The starting design was a nanobody set against a DUF2325 domain-containing protein, with all three CDR loops and part of its framework at the interface.

Target sequence: MSVVIIGGNDRMISEYKQICKEYQCKAKVFTQMPGNLKGQIGNPDLLVLFTSTVSHKMINSALKEASKKNLSIARCHSASSTALKSILSDHFIVS

Starting nanobody: DVQLVESGGGLVQPGGSLRLSCAASESSISNYNVAWYRQGPGEQRELVAVIMRGGMTQYADSVKGRFTISRDNAKNMVYLLMSNLRPEDTAVYYCNRQVGGPWGQGTQVTVSS

Predicted starting complex, target first:
Amino acid sequence: MSVVIIGGNDRMISEYKQICKEYQCKAKVFTQMPGNLKGQIGNPDLLVLFTSTVSHKMINSALKEASKKNLSIARCHSASSTALKSILSDHFIVS
Amino acid sequence: DVQLVESGGGLVQPGGSLRLSCAASESSISNYNVAWYRQGPGEQRELVAVIMRGGMTQYADSVKGRFTISRDNAKNMVYLLMSNLRPEDTAVYYCNRQVGGPWGQGTQVTVSS
Repeated sequence: MSVVIIGGNDRMISEYKQICKEYQCKAKVFTQMPGNLKGQIGNPDLLVLFTSTVSHKMINSALKEASKKNLSIARCHSASSTALKSILSDHFIVS
Repeated sequence: DVQLVESGGGLVQPGGSLRLSCAASESSISNYNVAWYRQGPGEQRELVAVIMRGGMTQYADSVKGRFTISRDNAKNMVYLLMSNLRPEDTAVYYCNRQVGGPWGQGTQVTVSS
């Protein structure tokens, strides 16, 4: 399974990826606006938006792409490890 | 419209079977991940089963081997077939496309002798 994370803390990128790995997910993390957001989102099984750390423009662009591609979406104000685990457990089941 | 309509609940004896249906009137669900959740009395809503856009399925350990999630793209429907039901499966069951929309009213499943 694949997850794209938009936002969060730069220092937590490795922790985000490790948490996703525990849910059998490969993660791409974009804590800053990439030059080609549309292309870099790709077609993940879940798009996670940590809304406290990203601009309104970035959020709107990501939501527009997710809608076009029928992606599952989780929006969360908090970008903590606990918030990410809660999101993943609400969307995926760990065997 | 991201709200889905659940149906097919009812009263059933332990060991019995039910098939729940998940429908959308105006939106396709065939290109989305769709999940079933349940909420028992005084409990938090829990994830029960998922069917991914690509057809992969996932089940909670408590229902694995007893429940089957399936999709009919032609009818724009997702189903949850529940077999060998137990009193612990008593809950309101909800389906959702996991796109941040509102929850439906759900369908009550009651397993009691």

Residues are numbered sequentially along each chain, not by an antibody scheme. Every structure and outcome here was computed, and none was measured in an experiment.

In CDR1, Tyr32 met the target's Asn70, and Asn33 its Asp45 and Ser72. CDR2 stretched from the target's Asn43 across Met1 to Ile93, while Gln98 in CDR3 paired backbones with the target's strand at Ile73. From the framework, Tyr37 hydrogen-bonded to the target's Asp90 backbone, and Leu47 covered its His91, Phe92 and Ile93. Each candidate was built from and compared with the template, the best design so far.

## Candidate 1: Asn33Glu and Arg97Gln

Asn33 had hydrogen-bonded to the target's Ser72 and Asp45 backbone, while Arg97 grazed Ser72. With Asn33Glu and Arg97Gln in place, the binder was predicted to fall far short of the template. No reliable pose emerged. A new negative charge near the target's Asp45 may have been repelled.

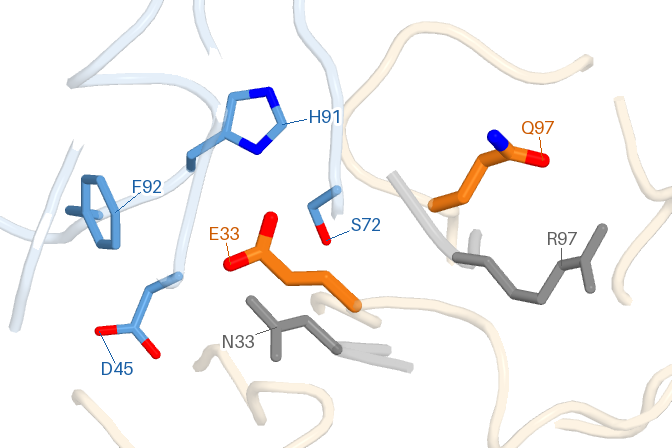
Asn33Glu and Arg97Gln by target Asp45 and Ser72, with old side chains gray, new ones orange and target residues blue. Dashes in these pictures mark polar contacts in a single prediction; some don't hold up in repeat predictions, and the text doesn't count them.

## Candidate 2: Tyr32Leu and Arg97Glu

Tyr32 had leaned on and hydrogen-bonded to the target's Asn70, and Arg97 brushed its Ser72. Under Tyr32Leu and Arg97Glu, the predicted interface became much weaker. The binder's placement was uncertain. Leucine lacks tyrosine's hydroxyl, and glutamate reversed a charge, so either could have mattered.

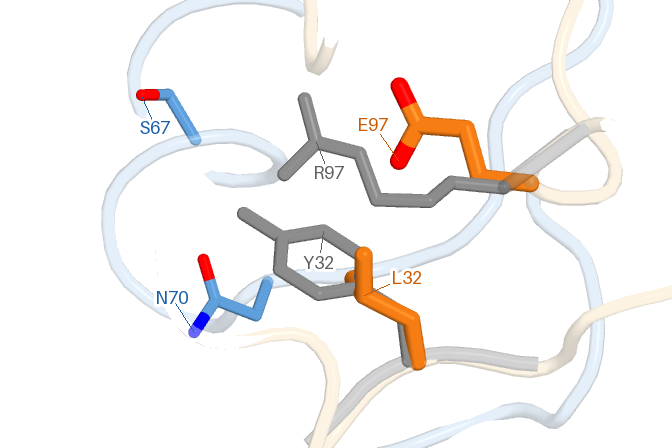
Tyr32Leu and Arg97Glu with target Ser67 and Asn70.

## Candidate 3: Asn31Leu and Arg97Ile

Asn31 and Arg97 had only skimmed the target's Asn70 and Ser72, respectively. In the Asn31Leu, Arg97Ile variant, predicted binding was far weaker than in the template. Both new residues stayed marginal, and the binder's Arg53 lost its hydrogen bond to the target's Pro44 backbone. These contacts hardly explained so large a drop.

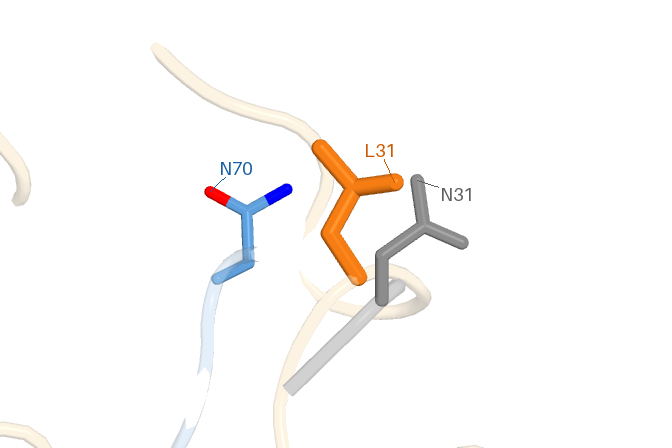
Asn31Leu beside target Asn70.

## Candidate 4: Gln98Arg and Val99Ser

Besides pairing with the target's Ile73, Gln98 had rested on His91 and hydrogen-bonded to its backbone. Val99 lightly touched target residues Leu71 to Ile73. With Gln98Arg and Val99Ser, the binder roughly matched the template in prediction.

Arg98 kept the pairing and traded the His91 hydrogen bond for a salt bridge to the target's Asp90, while Ser99 remained peripheral. The binder's Tyr32 lost its hydrogen bond, so gains and losses may have cancelled. The template was retained.

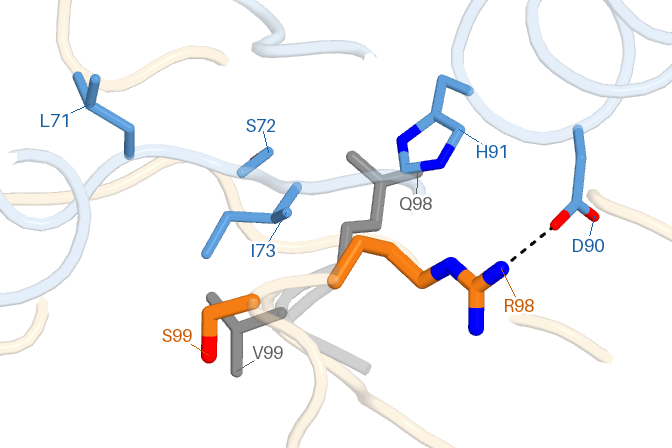
Gln98Arg and Val99Ser with target Ile73, Asp90 and His91.

## Candidate 5: Arg53Phe and Val99Ile

Arg53 had hydrogen-bonded to the target's Asn43 and the backbones of Pro44 and Lys69, whereas Val99 made little contact. Under Arg53Phe and Val99Ile, the computed interface weakened sharply. The complex had no dependable arrangement. A phenyl ring cannot donate arginine's hydrogen bonds, which probably contributed.

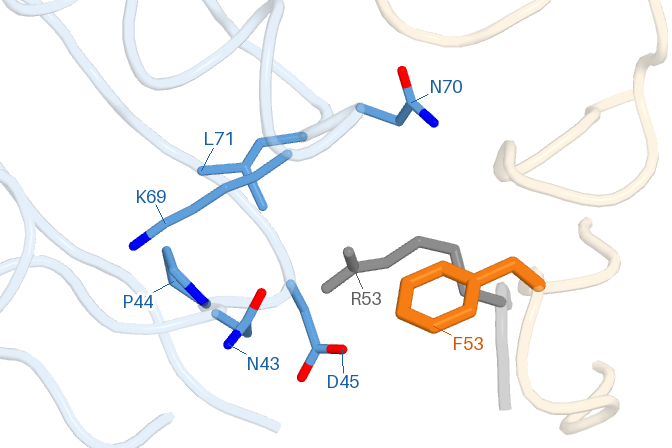
Arg53Phe near target Asn43, Pro44 and Lys69.

## Candidate 6: Tyr32Lys and Gln98Ala

Tyr32 had engaged the target's Asn70, and Gln98 its Ile73 and His91. In the Tyr32Lys, Gln98Ala variant, binding was expected to be much weaker than the template's. No convincing pose was found. Losing a ring and an amide together may have loosened separate parts of the interface.

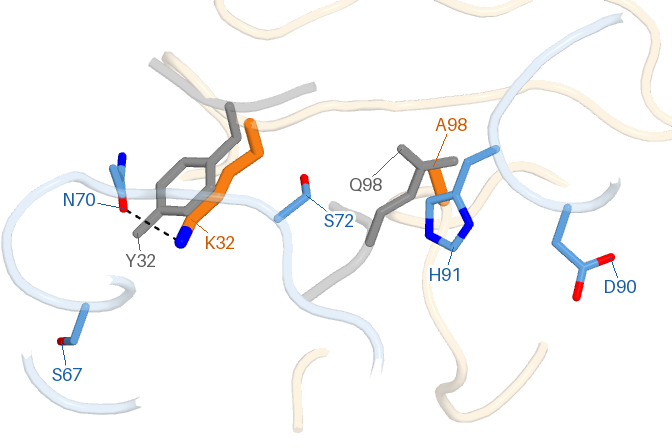
Tyr32Lys and Gln98Ala with target Asn70 and His91.

## Candidate 7: Gln98Arg and Gly100Gln

Gln98 had linked the target's Ile73 and His91, while Gly100 just reached its Ile73 and Arg75. With Gln98Arg and Gly100Gln, the binder was predicted to underperform the template.

Gln100 lay against the target's Ala74 and Arg75, hydrogen-bonding to the latter's backbone. Arg98, however, formed neither the pairing nor the salt bridge seen in candidate 4, suggesting that its contacts depended on its neighbors in the loop.

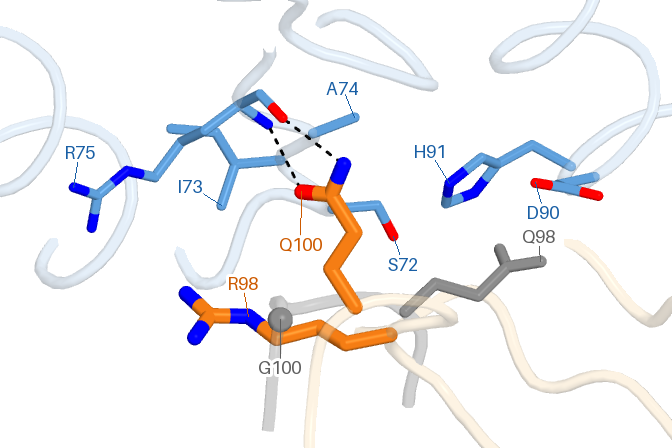
Gln98Arg and Gly100Gln with target Ile73, Ala74 and Arg75.

## Candidate 8: Asn31Ser and Gln58Val

Asn31 had grazed the target's Asn70, while Gln58 lay against its Ile93 and hydrogen-bonded to that backbone. Under Asn31Ser and Gln58Val, the modelled interface became far weaker. The binder could not be placed reliably. Valine's short, nonpolar side chain could not supply that hydrogen bond, one plausible cause.

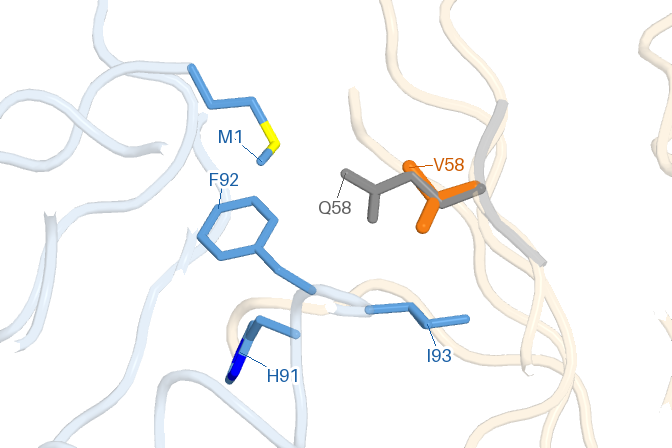
Gln58Val near target Ile93, with the variant laid onto the template's pose.

## Candidate 9: Val50Leu and Gln98Tyr

Val50 had brushed the target's His91 and Ile93, and Gln98 contacted its His91 and Ile73. In the Val50Leu, Gln98Tyr variant, computed binding fell far below the template's. Its pose was unresolved. Enlarging both side chains near the target's His91 may have crowded that surface.

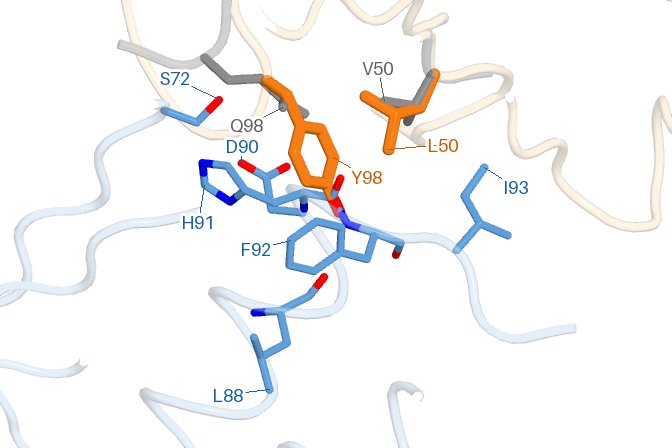
Val50Leu and Gln98Tyr around target His91 and Ile93, with the variant laid onto the template's pose.

## Candidate 10: Met52Phe and Gln58His

Met52 had nestled against the target's Met1, Asp45 and Phe92, while Gln58 held its Ile93. With Met52Phe and Gln58His, the binder was predicted to trail the template badly. No trustworthy complex formed. Rigid rings may have fitted poorly where flexible chains had lain.

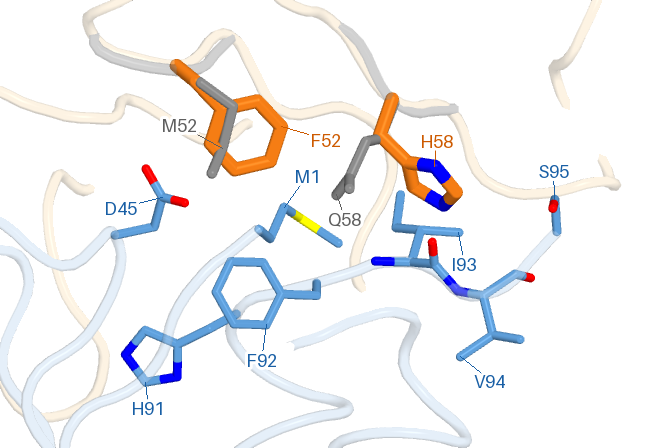
Met52Phe and Gln58His near target Met1, Phe92 and Ile93, with the variant laid onto the template's pose.

## Candidate 11: Tyr32Glu and Val99Gly

Tyr32 had rested on the target's Asn70, and Val99 skirted its Leu71 to Ile73. Under Tyr32Glu and Val99Gly, the predicted interface weakened greatly. The binding position remained uncertain. The ring was gone, and glycine may also have made CDR3 too flexible.

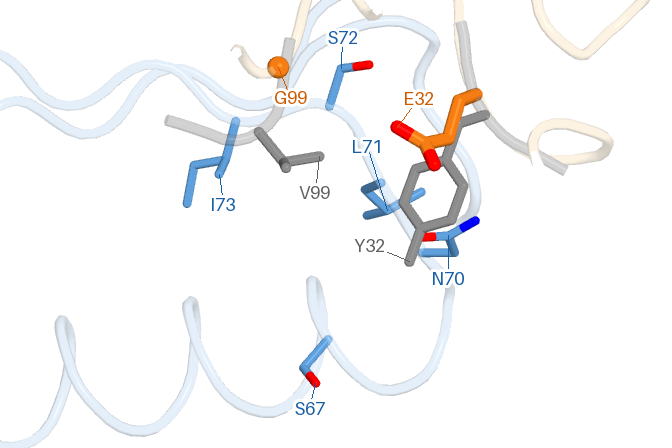
Tyr32Glu and Val99Gly with target Asn70 to Ile73.

## Candidate 12: Asn31Lys and Gln98Trp

Asn31 had scarcely met the target's Asn70, while Gln98 bridged its Ile73 and His91. In the Asn31Lys, Gln98Trp variant, predicted binding was weaker than in the template.

Lys31 stayed peripheral, but Trp98 spread across the target's Met1, Asp45, Leu46, Ser72, His91 and Phe92. The pairing with Ile73 disappeared, as did hydrogen bonds from the binder's Tyr32 and Tyr37. The large ring apparently gained its contacts at the expense of existing ones.

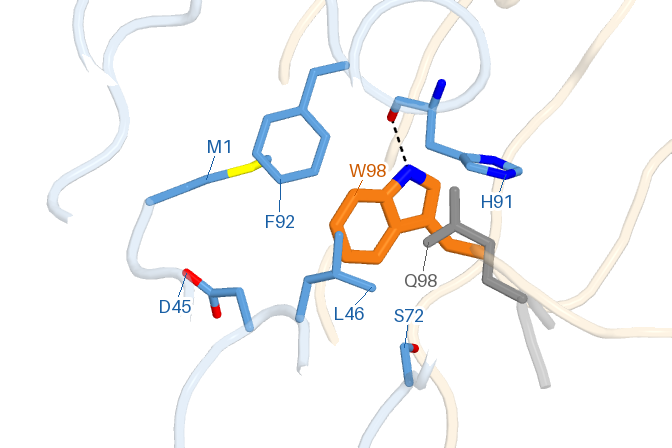
Gln98Trp among target Asp45, His91 and Phe92, with the old binder laid onto the new pose.

## Candidate 13: Asn33Gln and Arg53Thr

Asn33 had hydrogen-bonded to the target's Asp45 and Ser72, and Arg53 to its Asn43, Pro44 and Lys69. With Asn33Gln and Arg53Thr, the binder did far worse than the template in prediction. No credible pose resulted. Threonine probably lacked arginine's reach, and the longer amide may have been misaligned.

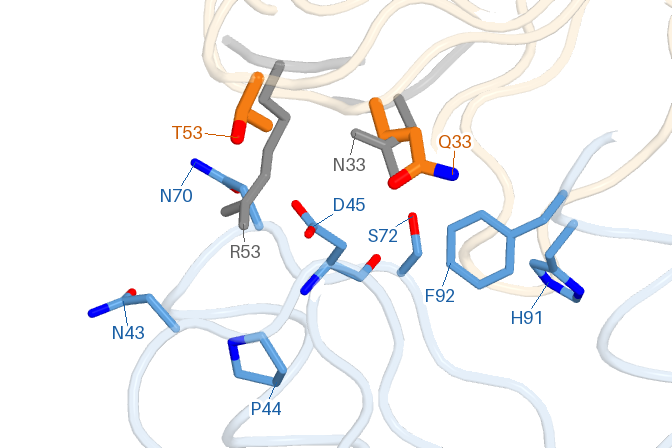
Asn33Gln and Arg53Thr with target Asn43, Asp45 and Ser72.

## Candidate 14: Arg53Asn and Gln98Leu

Arg53 had reached the target's Asn43, Pro44 and Lys69, and Gln98 its Ile73 and His91. Under Arg53Asn and Gln98Leu, the computed interface became much weaker. The binder found no settled position. Shortening one hydrogen-bond donor and removing another may have stripped away polar anchors.

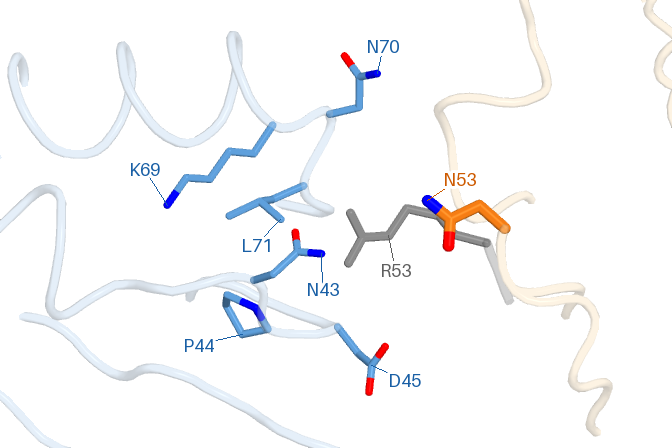
Arg53Asn near target Asn43, Pro44 and Lys69, with the variant laid onto the template's pose.

## Candidate 15: Tyr32Ser and Gln58Phe

Tyr32 and Gln58 had hydrogen-bonded to the target's Asn70 and Ile93 backbone, respectively. In the Tyr32Ser, Gln58Phe variant, expected binding was far weaker than the template's. The modelled placement was unreliable. Serine's hydroxyl may not have reached far enough, and phenylalanine offered no polar group.

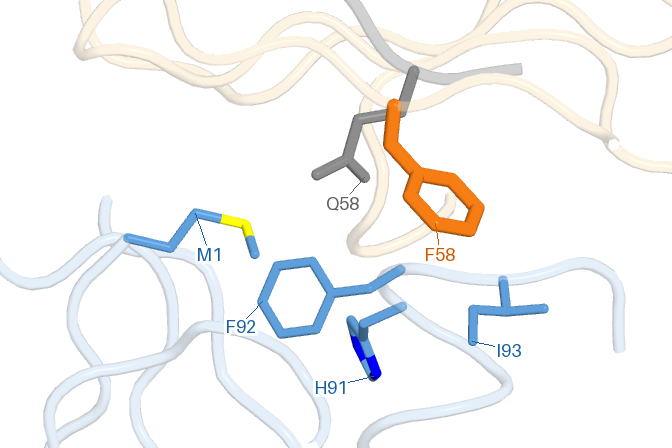
Gln58Phe near target Met1, Phe92 and Ile93.

## Candidate 16: Met52Asn and Gly100Glu

Met52 had lain against the target's Met1, Asp45 and Phe92, while Gly100 skimmed its Ile73 and Arg75. With Met52Asn and Gly100Glu, the binder was predicted to outperform the template, and both substitutions were carried forward.

Asn52 gave up the target's Phe92 but stayed against Met1 and Asp45, now hydrogen-bonding to the latter. The binder's Asn33 also gained a hydrogen bond to Asp45, although Arg53 lost bonds and Gln98 lost its backbone pairing. Glu100 made no consistent contact. Amide donors suit a carboxylate, so better pairing with Asp45 was a plausible reason, though neither substitution was tested alone.

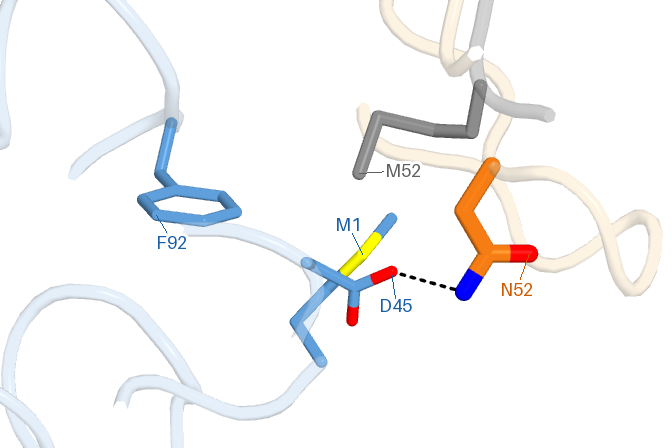
Met52Asn with target Met1, Asp45 and Phe92.

## Candidate 17: Asn33Tyr and Thr57Asp

In the new template, Asn33 hydrogen-bonded to the side chain and backbone of the target's Asp45, and Thr57 grazed its Met1. Under Asn33Tyr and Thr57Asp, the predicted interface became stronger, and this candidate became the template.

Tyr33 lay against the target's Asp45, His91 and Phe92 and hydrogen-bonded to the His91 backbone, while Asp57 remained marginal. The binder's Arg97 gained hydrogen bonds to the target's Asn70 and Leu71 backbones. Tyrosine may have suited this partly polar surface by covering it with a ring while still offering a hydroxyl, but a contribution from Asp57 could not be excluded.

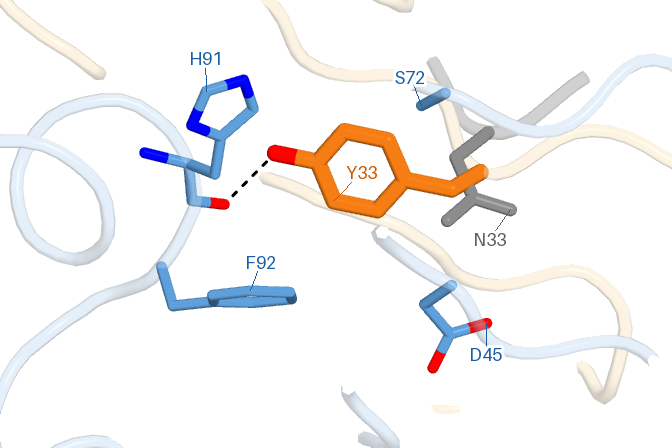
Asn33Tyr with target Asp45, His91 and Phe92.

## Candidate 18: Tyr33Ala and Val99Leu

Tyr33 had covered the target's Asp45, His91 and Phe92, and Val99 now rested on its Asp90 and His91. In the Tyr33Ala, Val99Leu variant, predicted binding was far weaker than in the template. Ala33 had no lasting contact, Leu99 kept only Asp90, and the binder's Arg97 and Gln98 lost hydrogen bonds. Removing the ring probably left a gap, although Leu99 may also have disturbed CDR3.

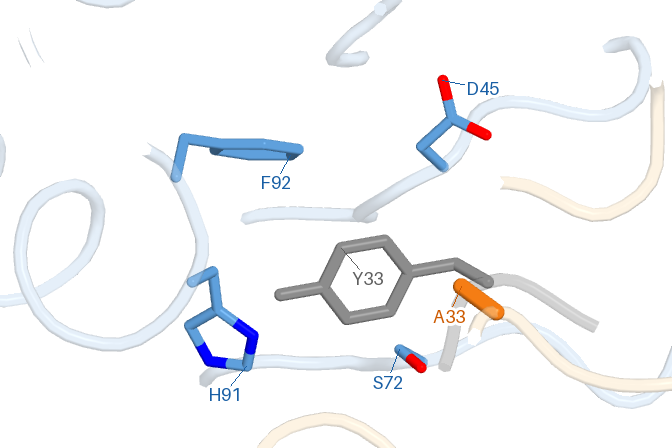
Tyr33Ala with target Asp45, His91 and Phe92.

## Candidate 19: Asn52His and Met56Phe

Asn52 had touched the target's Met1 and hydrogen-bonded to its Asp45, while Met56 leaned on Met1. With Asn52His and Met56Phe, the binder was predicted to fall well behind the template. Phe56 still met the target's Met1, but His52 contacted only Phe92. The binder's Tyr33 lost Asp45 and Phe92, and Leu47 also lost Phe92, suggesting that the added bulk displaced neighboring contacts.

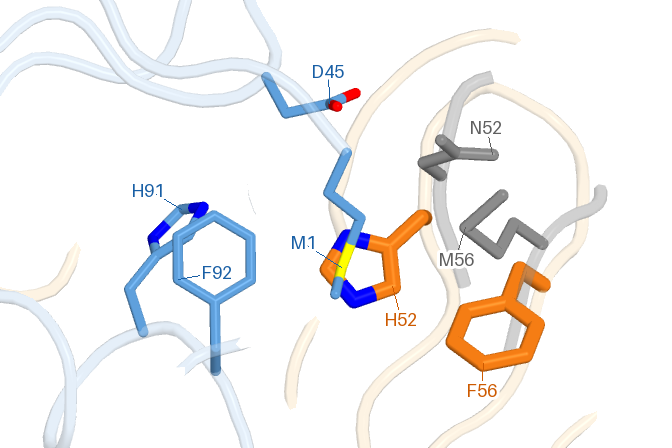
Asn52His and Met56Phe with target Met1, Asp45 and Phe92.

## The resulting design

The best design was candidate 17, carrying Asn33Tyr, Met52Asn, Thr57Asp and Gly100Glu. It was predicted to bind far better than the start, with a confidently modelled interface in which Glu100 now formed a salt bridge with the target's Arg75.

Final nanobody: DVQLVESGGGLVQPGGSLRLSCAASESSISNYYVAWYRQGPGEQRELVAVINRGGMDQYADSVKGRFTISRDNAKNMVYLLMSNLRPEDTAVYYCNRQVEGPWGQGTQVTVSS

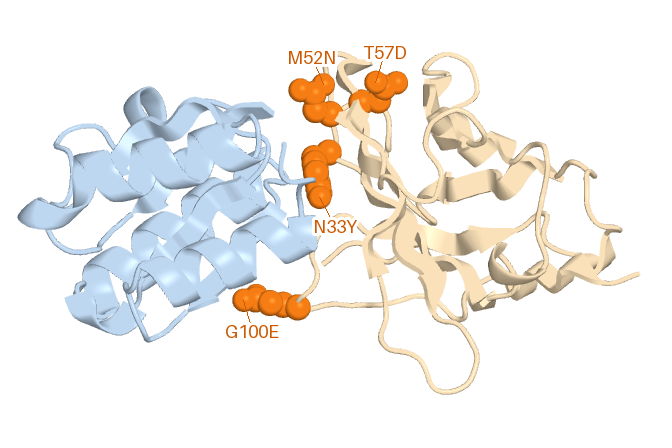
The final complex, with the target pale blue, the binder pale orange and side chains that differ from the start as orange spheres.

## What this target wants

The predictions favored a tyrosine at binder position 33, over the target's Asp45, His91 and Phe92, with a small amide at 52 donating to Asp45. An acidic residue at 100 complemented the target's Arg75. Around these, they favored keeping Tyr32 against the target's Asn70, the long donors Arg53 and Arg97 toward its Asn43 and Asn70 loops, and Gln58 and Gln98 at its Ile93 and Ile73 backbones. Framework residues Tyr37 and Leu47 also supported the interface but were never varied.

The predictions disfavored rings at 52, 58 and 98, alanine at 33, and every replacement tried for Tyr32, Arg53 or Arg97. Because substitutions always came in pairs, these preferences remained inferences about individual positions.